Swaps in an antibody against a Neorhizobium GAF domain-containing protein

An aspartate in an acidic run of residues marks this site on the target, a GAF domain-containing protein from Neorhizobium. Three arginines of the starting antibody Fv converge on it. Nothing here has been assayed; every structure and effect on binding is a model's prediction.

Target sequence: MMDKRLIERELLLSALDEDAVLSAAENLLEKTGADVNEVLAFACRLAEDGFLEFYKYADDQAPVVIGPEEILTEIRDEPYGVFLQQTDATAGRLAILSQDGDGPVSA

Starting antibody: VH: QVQLQESGPGLVKPSQTLSLTCTVSGYSGYGRLDINWIRQHPGKGLEWIGYIDYDGITNYNPSLKSRVTISRDTSKNQFSLKLSSVTAADTAVYYCARFRERKAYWGQGTLVTVSS VL: DVVMTQSPLSLPVTLGQPASISCRSSQSLVRSSGRRFLEWFQQRPGQSPRLLIYGGSGRASGVPDRFSGSGSGTDFTLKISRVEAEDVGVYYCYQSKEFPYTFGQGTKLEIK

A model of the two together, with the target as the first chain:
């Protein structure tokens, strides 16, 4: 695990962007060397703590929120079909990470 | 909703610099803005010019690299394209665009004609 | 540069019939992860392009299910199961795996 604060910040930004969670993990692997499965597990912990959510499209009509326990199965079935999104807590969590003065690595 | 709009002079004389602005509206300060510039010659296909990522890092099409500069002004949510030493071959509709997974945002396009 | 080659370049179709457009790339558009860096755009007459398919097969937001994408490696296909009048326009494939990013030449779909 290279840098948990950088990984957390990038996952929260990806939730604001509504990136596919696997895409976010792969980008972090390329940028930092962080293991994809460890990043996915970290995203799941952030979701359990309410700082981001996962969703998919059923029938490409409406989003369906899915739980952290479902994402590995869903990614196996459709690797880039599970998306991140923000919660009411996402922006506040990002602000806390910036206030601690640890210099997150710029992309 | 995020929207992009191109602006700039529609007519540029040969050897001058083409200068366009992409204005992003509906952006609340959330997320990361990466902007592509793409052009389409009259009656022809699309050509990628280059892009600027949210950290300000640029990549340019090698065919244009010596003449192109892409920059941003984050205080105004504006992005700039400059193409120097233009010729008639640079006549095209110019687009700014943002691509994110299942979403793509294109400006309406602006025609730039290079003529004496 | 990655060369993107579309076939056919002109596609007249009868309303209600299927249509199929091929895109071939000079290099693989798939990274070792399995992620495909191939998009399909539609440009209706007089309009800006719009995204139809991302990542080779994912339908973009608001795109009807009669559009589907498939393929991997260097060969990709866009299919329209039943062509409607609003589908008239030019279709482009686009790769974002290697700089410079490149488009295919376009396929003009017309109603017979």
């Amino acid at each position: 695990m290279m840098d948990k604060r950088l990984i957390e910040r990038e996952l929260l930004l990806s939730a604001l962007d509504e990136d596919a969670v696997l895409s976010a993990a792969e980008n972090l692997l390329e940028k930092t060397g962080a293991d994809v499965n460890e990043v996915l597990a970290f995203a799941c912990r952030l979701a359990e703590d309410g700082f981001l959510e996962f969703y998919k499209y059923a029938d490409d009509q409406a989003p369906v929120v899915i739980g952290p326990e479902e994402i590995l199965t869903e990614i196996r079935d459709e690797p880039y079909g599970v998306f991140l999104q923000q919660t009411d807590a996402t922006a506040g969590r990002l602000a806390i990470l910036s206030q601690d003065g640890d210099g997150p690595v710029s992309a | 909703q995020v929207q992009l709009q191109e602006s700039g002079p529609g007519l540029v004389k040969p050897s001058q610099t083409l200068s366009l602005t992409c204005t992003v509206s509906g952006y609340s300060g959330y997320g990361r803005l990466d902007i592509n510039w793409i052009r389409q010659h009259p009656g022809k296909g699309l050509e990628w010019i280059g892009y600027i990522d949210y950290d300000g890092i640029t990549n340019y099409n090698p065919s244009l690299k010596s003449r192109v500069t892409i920059s941003r002004d984050t205080s105004k949510n504006q992005f700039s394209l400059k193409l120097s030493s233009v010729t008639a071959a640079d006549t095209a509709v110019y687009y700014c665009a943002r691509f994110r997974e299942r979403k793509a945002y294109w400006g309406q396009g602006t025609l730039v004609t290079v003529s004496s | 540069d990655v060369v993107m080659t579309q076939s056919p370049l002109s596609l007249p179709v009868t309303l209600g019939q299927p249509a199929s457009i091929s895109c071939r790339s000079s290099q693989s558009l798939v990274r070792s992860s399995g992620r495909r860096f191939l998009e399909w755009f539609q440009q209706r007459p007089g309009q800006s392009p719009r995204l139809l398919i991302y990542g080779g097969s994912g339908r973009a937001s608001g795109v009807p299910d009669r559009f589907s994408g498939s393929g991997s490696g260097t060969d990709f296909t866009l299919k329209i199961s039943r062509v409607e009048a609003e589908d008239v326009g030019v279709y482009y494939c686009y790769q974002s795996k290697e700089f410079p990013y490149t488009f295919g030449q376009g396929t003009k779909l017309e109603i017979k």

H: and L: mark the antibody's heavy and light chains, and residues without a prefix are the target's. Numbering is sequential along each chain, not by an antibody scheme. The aspartate is Asp17, and its partners are H:Arg32, H:Arg98 and H:Arg100. Each mutant is made from, and compared with, the best design so far, called the reference.

Do H:G31S and L:S33Y leave affinity intact? Predicted affinity actually rises sharply, and this mutant becomes the reference. L:Ser33 hydrogen-bonds to Tyr80, whereas the larger tyrosine lies against Glu26, Leu29 and Glu30 and hydrogen-bonds to Glu30. H:31 has no lasting contact before or after, so the tyrosine is the likelier cause, though the pair alone cannot establish that.

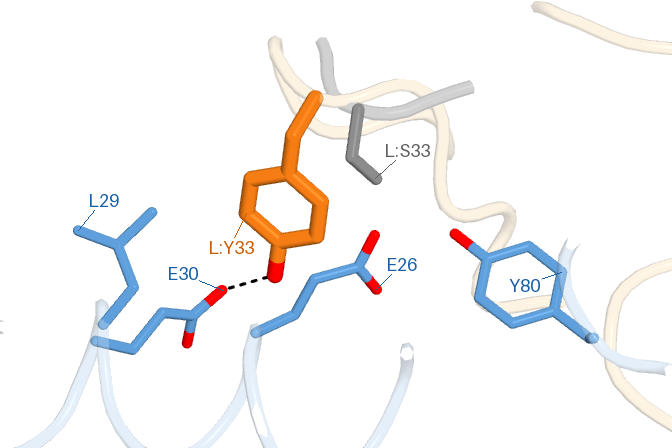
L:S33Y, with the old side chain gray, the new one orange, and the target's Glu26, Leu29, Glu30 and Tyr80 blue. Throughout, dashed lines are the polar contacts of just the one model drawn; a bond that most other predictions lack is treated as absent in the text.

Should I worry that H:R102L might harm binding? Yes, binding is predicted to worsen, so the reference stands. This CDR-H3 arginine forms a salt bridge with Glu18, hydrogen-bonds to Tyr55 and Tyr57, and rests on Tyr57 and Phe83. Leucine meets only Tyr80 in a shifted pose, suggesting that hydrophobic bulk cannot replace the charged, hydrogen-bonding tip.

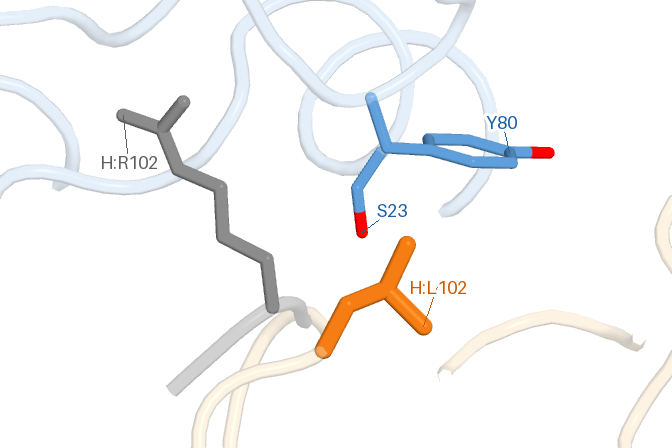
H:R102L near Ser23 and Tyr80, with the old binder overlaid on the new pose.

Could H:Y30L with L:Y33S boost binding? No, predicted binding falls steeply, and both tyrosines stay. H:Tyr30 in CDR-H1 leans on Leu16 and Leu94, while L:Tyr33 covers the helix around Glu30. Neither smaller replacement keeps a steady contact, the pose moves, and salt bridges to Glu30 and Lys31 disappear. Either swap could contribute.

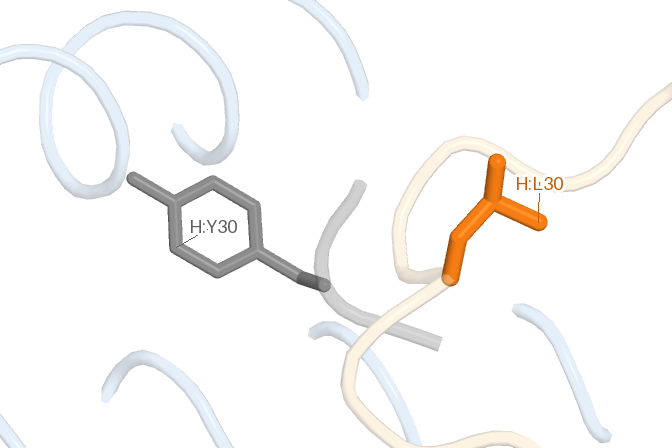
H:Y30L, with the old binder overlaid on the new pose and no target residue near enough to draw.

Should I prioritize H:E101A with H:R102N? No, set it aside; modelled binding is far weaker. Alanine removes a negative charge close to Asp19 but also a hydrogen bond to Ser23. Asparagine gives up arginine's links to Glu18, Tyr55 and Tyr57. Both new residues touch only Phe83, so the lost polar contacts probably outweigh any relief from repulsion.

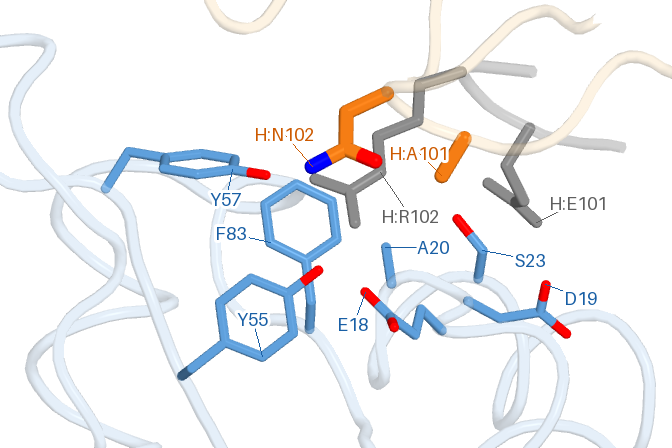
H:E101A and H:R102N among Glu18, Asp19, Ser23, Tyr55, Tyr57 and Phe83.

Does H:S31G preserve affinity? Predicted affinity in fact increases, making this the reference. Serine has no stable contact and glycine only grazes Leu13, but H:Lys103 gains a salt bridge to Glu18 and L:Arg35 gains hydrogen bonds to Ser23. Glycine's flexibility may let the antibody settle better. Only L:S33Y now differs from the start, so it accounts for the net gain.

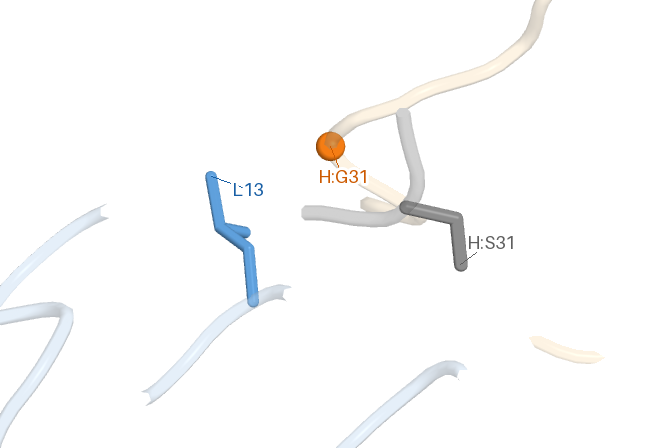
H:S31G beside Leu13.

Is there reason to fear for binding with H:G31Y and H:R102S? Yes, it is expected to weaken, and neither swap is kept. The new tyrosine reaches Leu16, but serine, while still against Phe83, loses arginine's hydrogen bonds to Tyr55 and the Glu18 backbone. That fits the earlier losses at H:102, although replacing the glycine may also cost something.

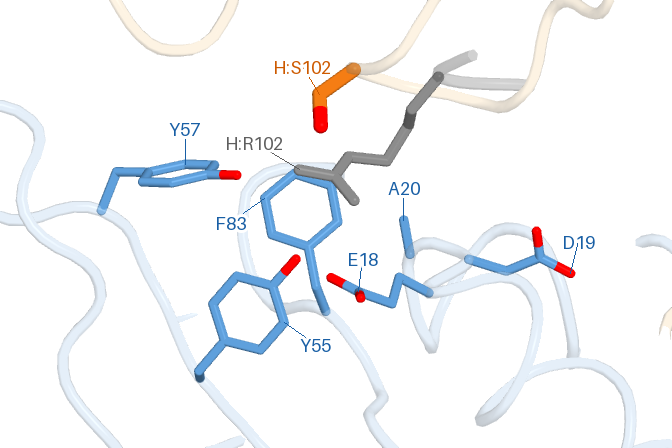
H:R102S with Glu18, Asp19, Tyr55, Tyr57 and Phe83.

Could H:R32S with H:R98G strengthen binding? No, predicted binding stays about level, and the reference is unchanged. H:Arg32 forms salt bridges with Glu10, Asp17 and Asp19 and a hydrogen bond with Ser14; serine keeps only its packing against Leu13. Glycine drops the H:Arg98 bridge to Asp17. A new hydrogen bond from H:Tyr27 to Asp17 may compensate, or these bridges may simply add little.

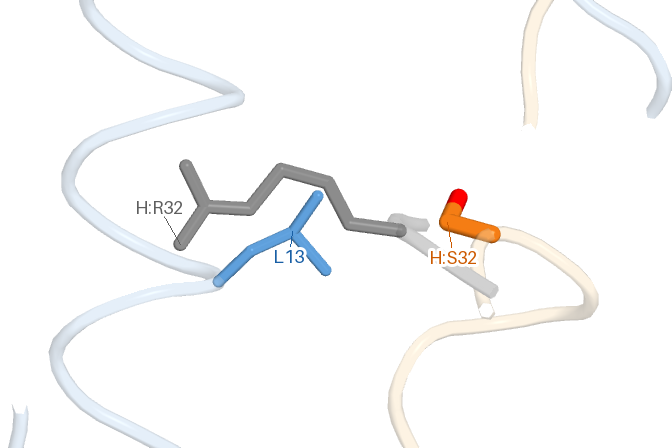
H:R32S beside Leu13, with the old binder overlaid on the new pose.

Does H:Y30V deserve priority? No, computed binding falls, so tyrosine stays. Here tyrosine only brushes Leu16, and valine brushes Leu13 and Leu16, which explains little. The cost may lie elsewhere, in lost hydrogen bonds to Glu10 and to the backbones of Glu18 and Ser23.

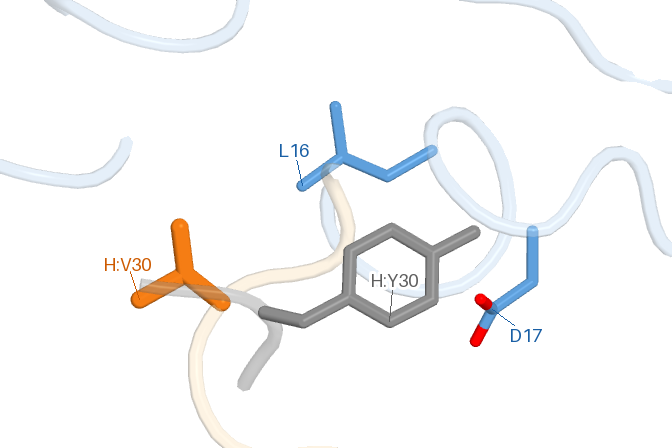
H:Y30V near Leu16 and Asp17.

Does affinity survive L:R35A with L:Y54Q? No, predicted affinity drops sharply, and the mutant is discarded. L:Arg35 in CDR-L1 hydrogen-bonds to Ser23 and Asn27, pairs with Glu26 and lies against Tyr80, while the framework residue L:Tyr54 merely skims Tyr80 and Phe83. The mutant cannot be placed reliably on the target. Losing the arginine's network is the likelier cause, but neither swap is tested alone.

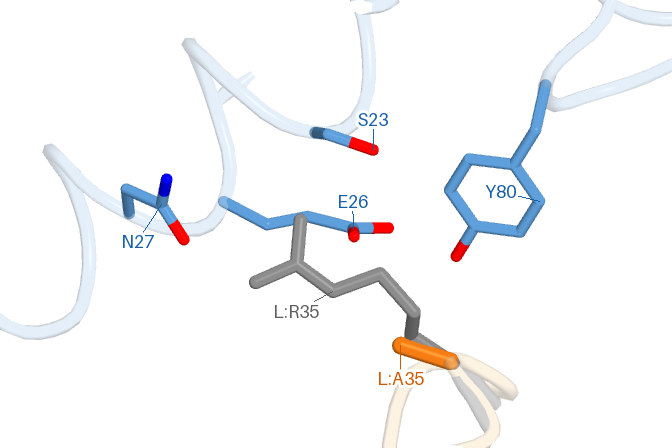
L:R35A overlaid on the earlier pose, with Ser23, Glu26, Asn27 and Tyr80.

Should I be concerned that H:D55E might hurt binding? Yes, the model predicts a loss, so aspartate remains. In CDR-H2, the longer glutamate turns a marginal contact with Lys31 into a salt bridge. However, H:Arg102 loses its hydrogen bonds to Glu18 and Tyr55, and H:Lys103 its bridge to Glu18, apparently a poor trade.

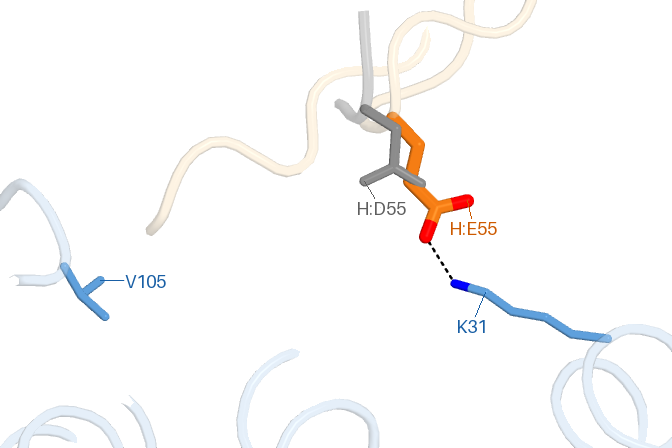
H:D55E with Lys31 and Val105.

Might H:Y30Q improve binding? No, it is predicted to reduce it, and the reference holds. Glutamine sits more closely against Leu16 than tyrosine does, yet hydrogen bonds from H:Glu101 to Ala20 and from L:Arg35 to Ser23 vanish. Again, a local gain seems to be outweighed by losses elsewhere.

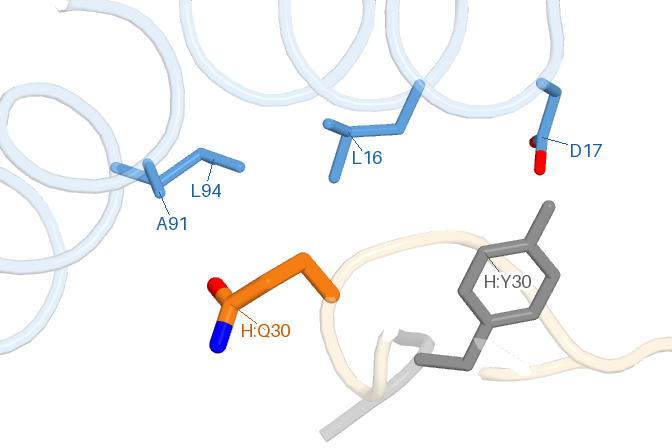
H:Y30Q among Leu16, Asp17, Ala91 and Leu94.

Should H:Y54D be high on the list to make? Yes, modelled binding rises, and this becomes the reference. The CDR-H2 tyrosine hydrogen-bonds to Glu10 and Lys31, whereas aspartate finds no steady partner. H:Arg32 also loses Ser14, Asp17 and Asp19 and approaches the like-charged Lys31. These contacts do not explain the gain.

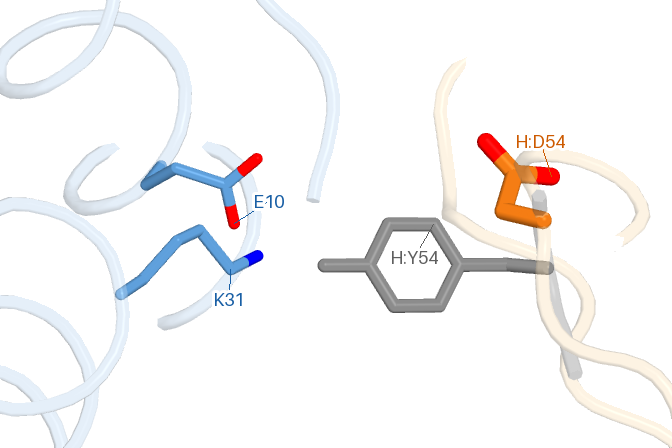
H:Y54D near Glu10 and Lys31.

Does H:K103I leave affinity intact? No, computed affinity falls a long way, so lysine is retained. Isoleucine cannot reproduce this CDR-H3 residue's salt bridge to Glu18 and makes no lasting contact. The pose shifts and H:Arg102 also releases Glu18. H:Arg32 regains its partners without rescuing the mutant, suggesting that the hold on Glu18 matters more.

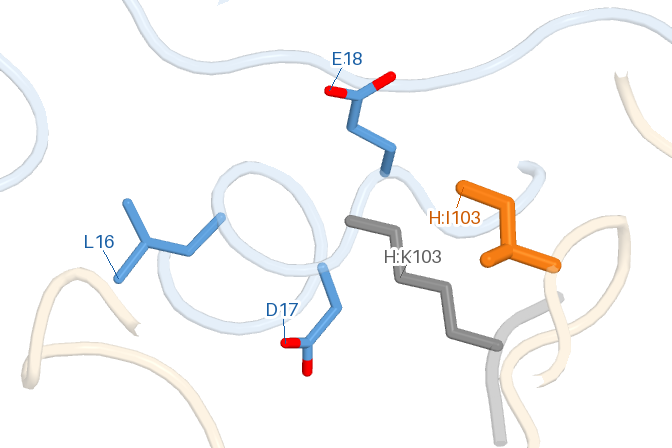
H:K103I with Leu16, Asp17 and Glu18.

Should I worry about binding with H:Y30N? Yes, it is predicted to be much worse, and the swap is dropped. In this reference, tyrosine rests on Leu94 and Ala95. Asparagine only skims Leu13, Leu16, Ala91 and Leu94 in an altered pose. A short polar amide probably suits this hydrophobic patch poorly.

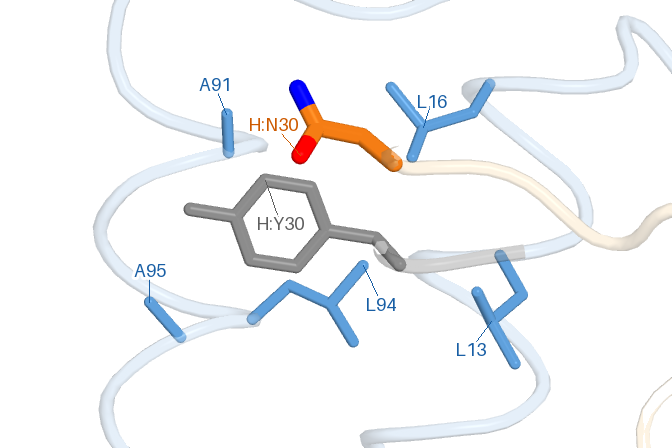
H:Y30N among Leu13, Leu16, Ala91, Leu94 and Ala95.

Could H:Y30V with H:R100P boost binding? Yes, predicted binding improves, and both swaps enter the reference. Valine nestles against the nonpolar Ala91, Leu94 and Ala95. Proline stays against Asp17, without arginine's bridges to Asp17 and Asp19, and may stiffen CDR-H3; H:Arg32 regains Ser14 and Asp17. Valine alone loses ground in the earlier reference, so its fit may depend on the proline or on H:Asp54, and neither swap earns sole credit.

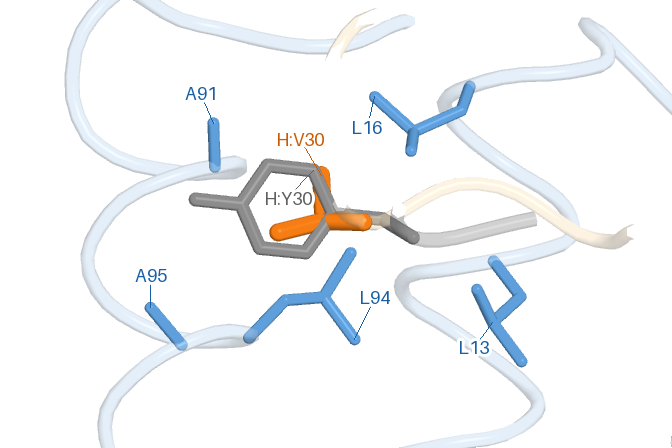
H:Y30V among Leu13, Leu16, Ala91, Leu94 and Ala95.

Should I prioritize H:D54E with H:P100K? No, expected binding falls heavily, and the reference stands. H:Asp54 now forms a salt bridge with Arg9, whereas glutamate just grazes Lys31. Lysine trades proline's contact with Asp17 for a bridge to Asp19. The pose moves and H:Val30 leaves Ala91 and Leu94; either longer side chain could be responsible.

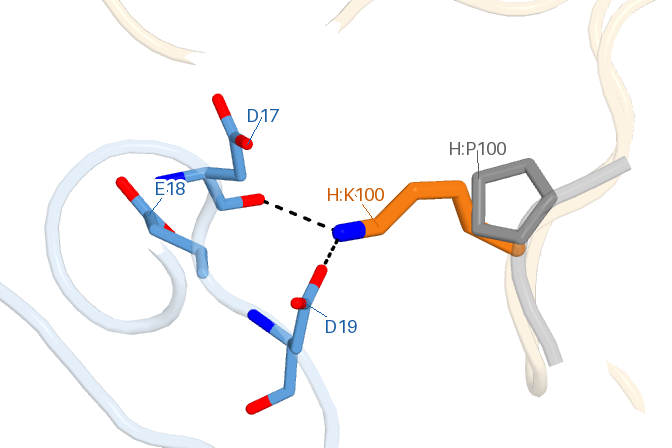
H:P100K near Asp17, Glu18 and Asp19, with the old binder overlaid on the new pose.

Which design comes out best? It carries H:Y30V, H:Y54D, H:R100P and L:S33Y, has a confidently modelled interface, and is predicted to bind far better than the start.

Final antibody: VH: QVQLQESGPGLVKPSQTLSLTCTVSGYSGVGRLDINWIRQHPGKGLEWIGYIDDDGITNYNPSLKSRVTISRDTSKNQFSLKLSSVTAADTAVYYCARFPERKAYWGQGTLVTVSS VL: DVVMTQSPLSLPVTLGQPASISCRSSQSLVRSYGRRFLEWFQQRPGQSPRLLIYGGSGRASGVPDRFSGSGSGTDFTLKISRVEAEDVGVYYCYQSKEFPYTFGQGTKLEIK

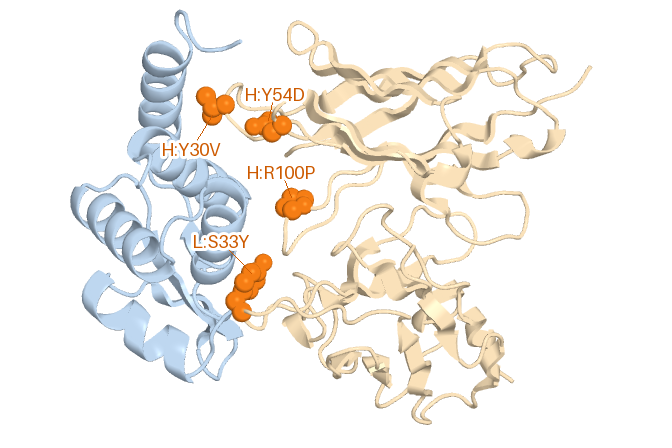
The final complex, with the target pale blue, the antibody pale orange and side chains that differ from the start as orange spheres.

What does this target want from a binder? The predictions favor tyrosine at L:33 against Glu26 and Glu30, and positive side chains around Glu18: arginine at H:102, which also reaches Tyr55 and Phe83, and lysine at H:103. L:Arg35, bonded to Ser23 and Asn27, looks worth keeping, though the evidence comes from a paired swap. They also favor glycine at H:31, short acidic aspartates at H:54 and H:55 facing Arg9 and Lys31, and hydrophobic packing from H:30 onto Leu94 and Ala95, by tyrosine or by valine in company with H:Pro100 and H:Asp54.

They disfavor amides at H:30, longer acids in CDR-H2, and uncharged residues at H:102 or H:103. Salt bridges alone are a poor guide: H:Arg32 and H:Arg98 can go together at little predicted cost, while a new bridge can accompany weaker predicted binding when the hold on Glu18 loosens.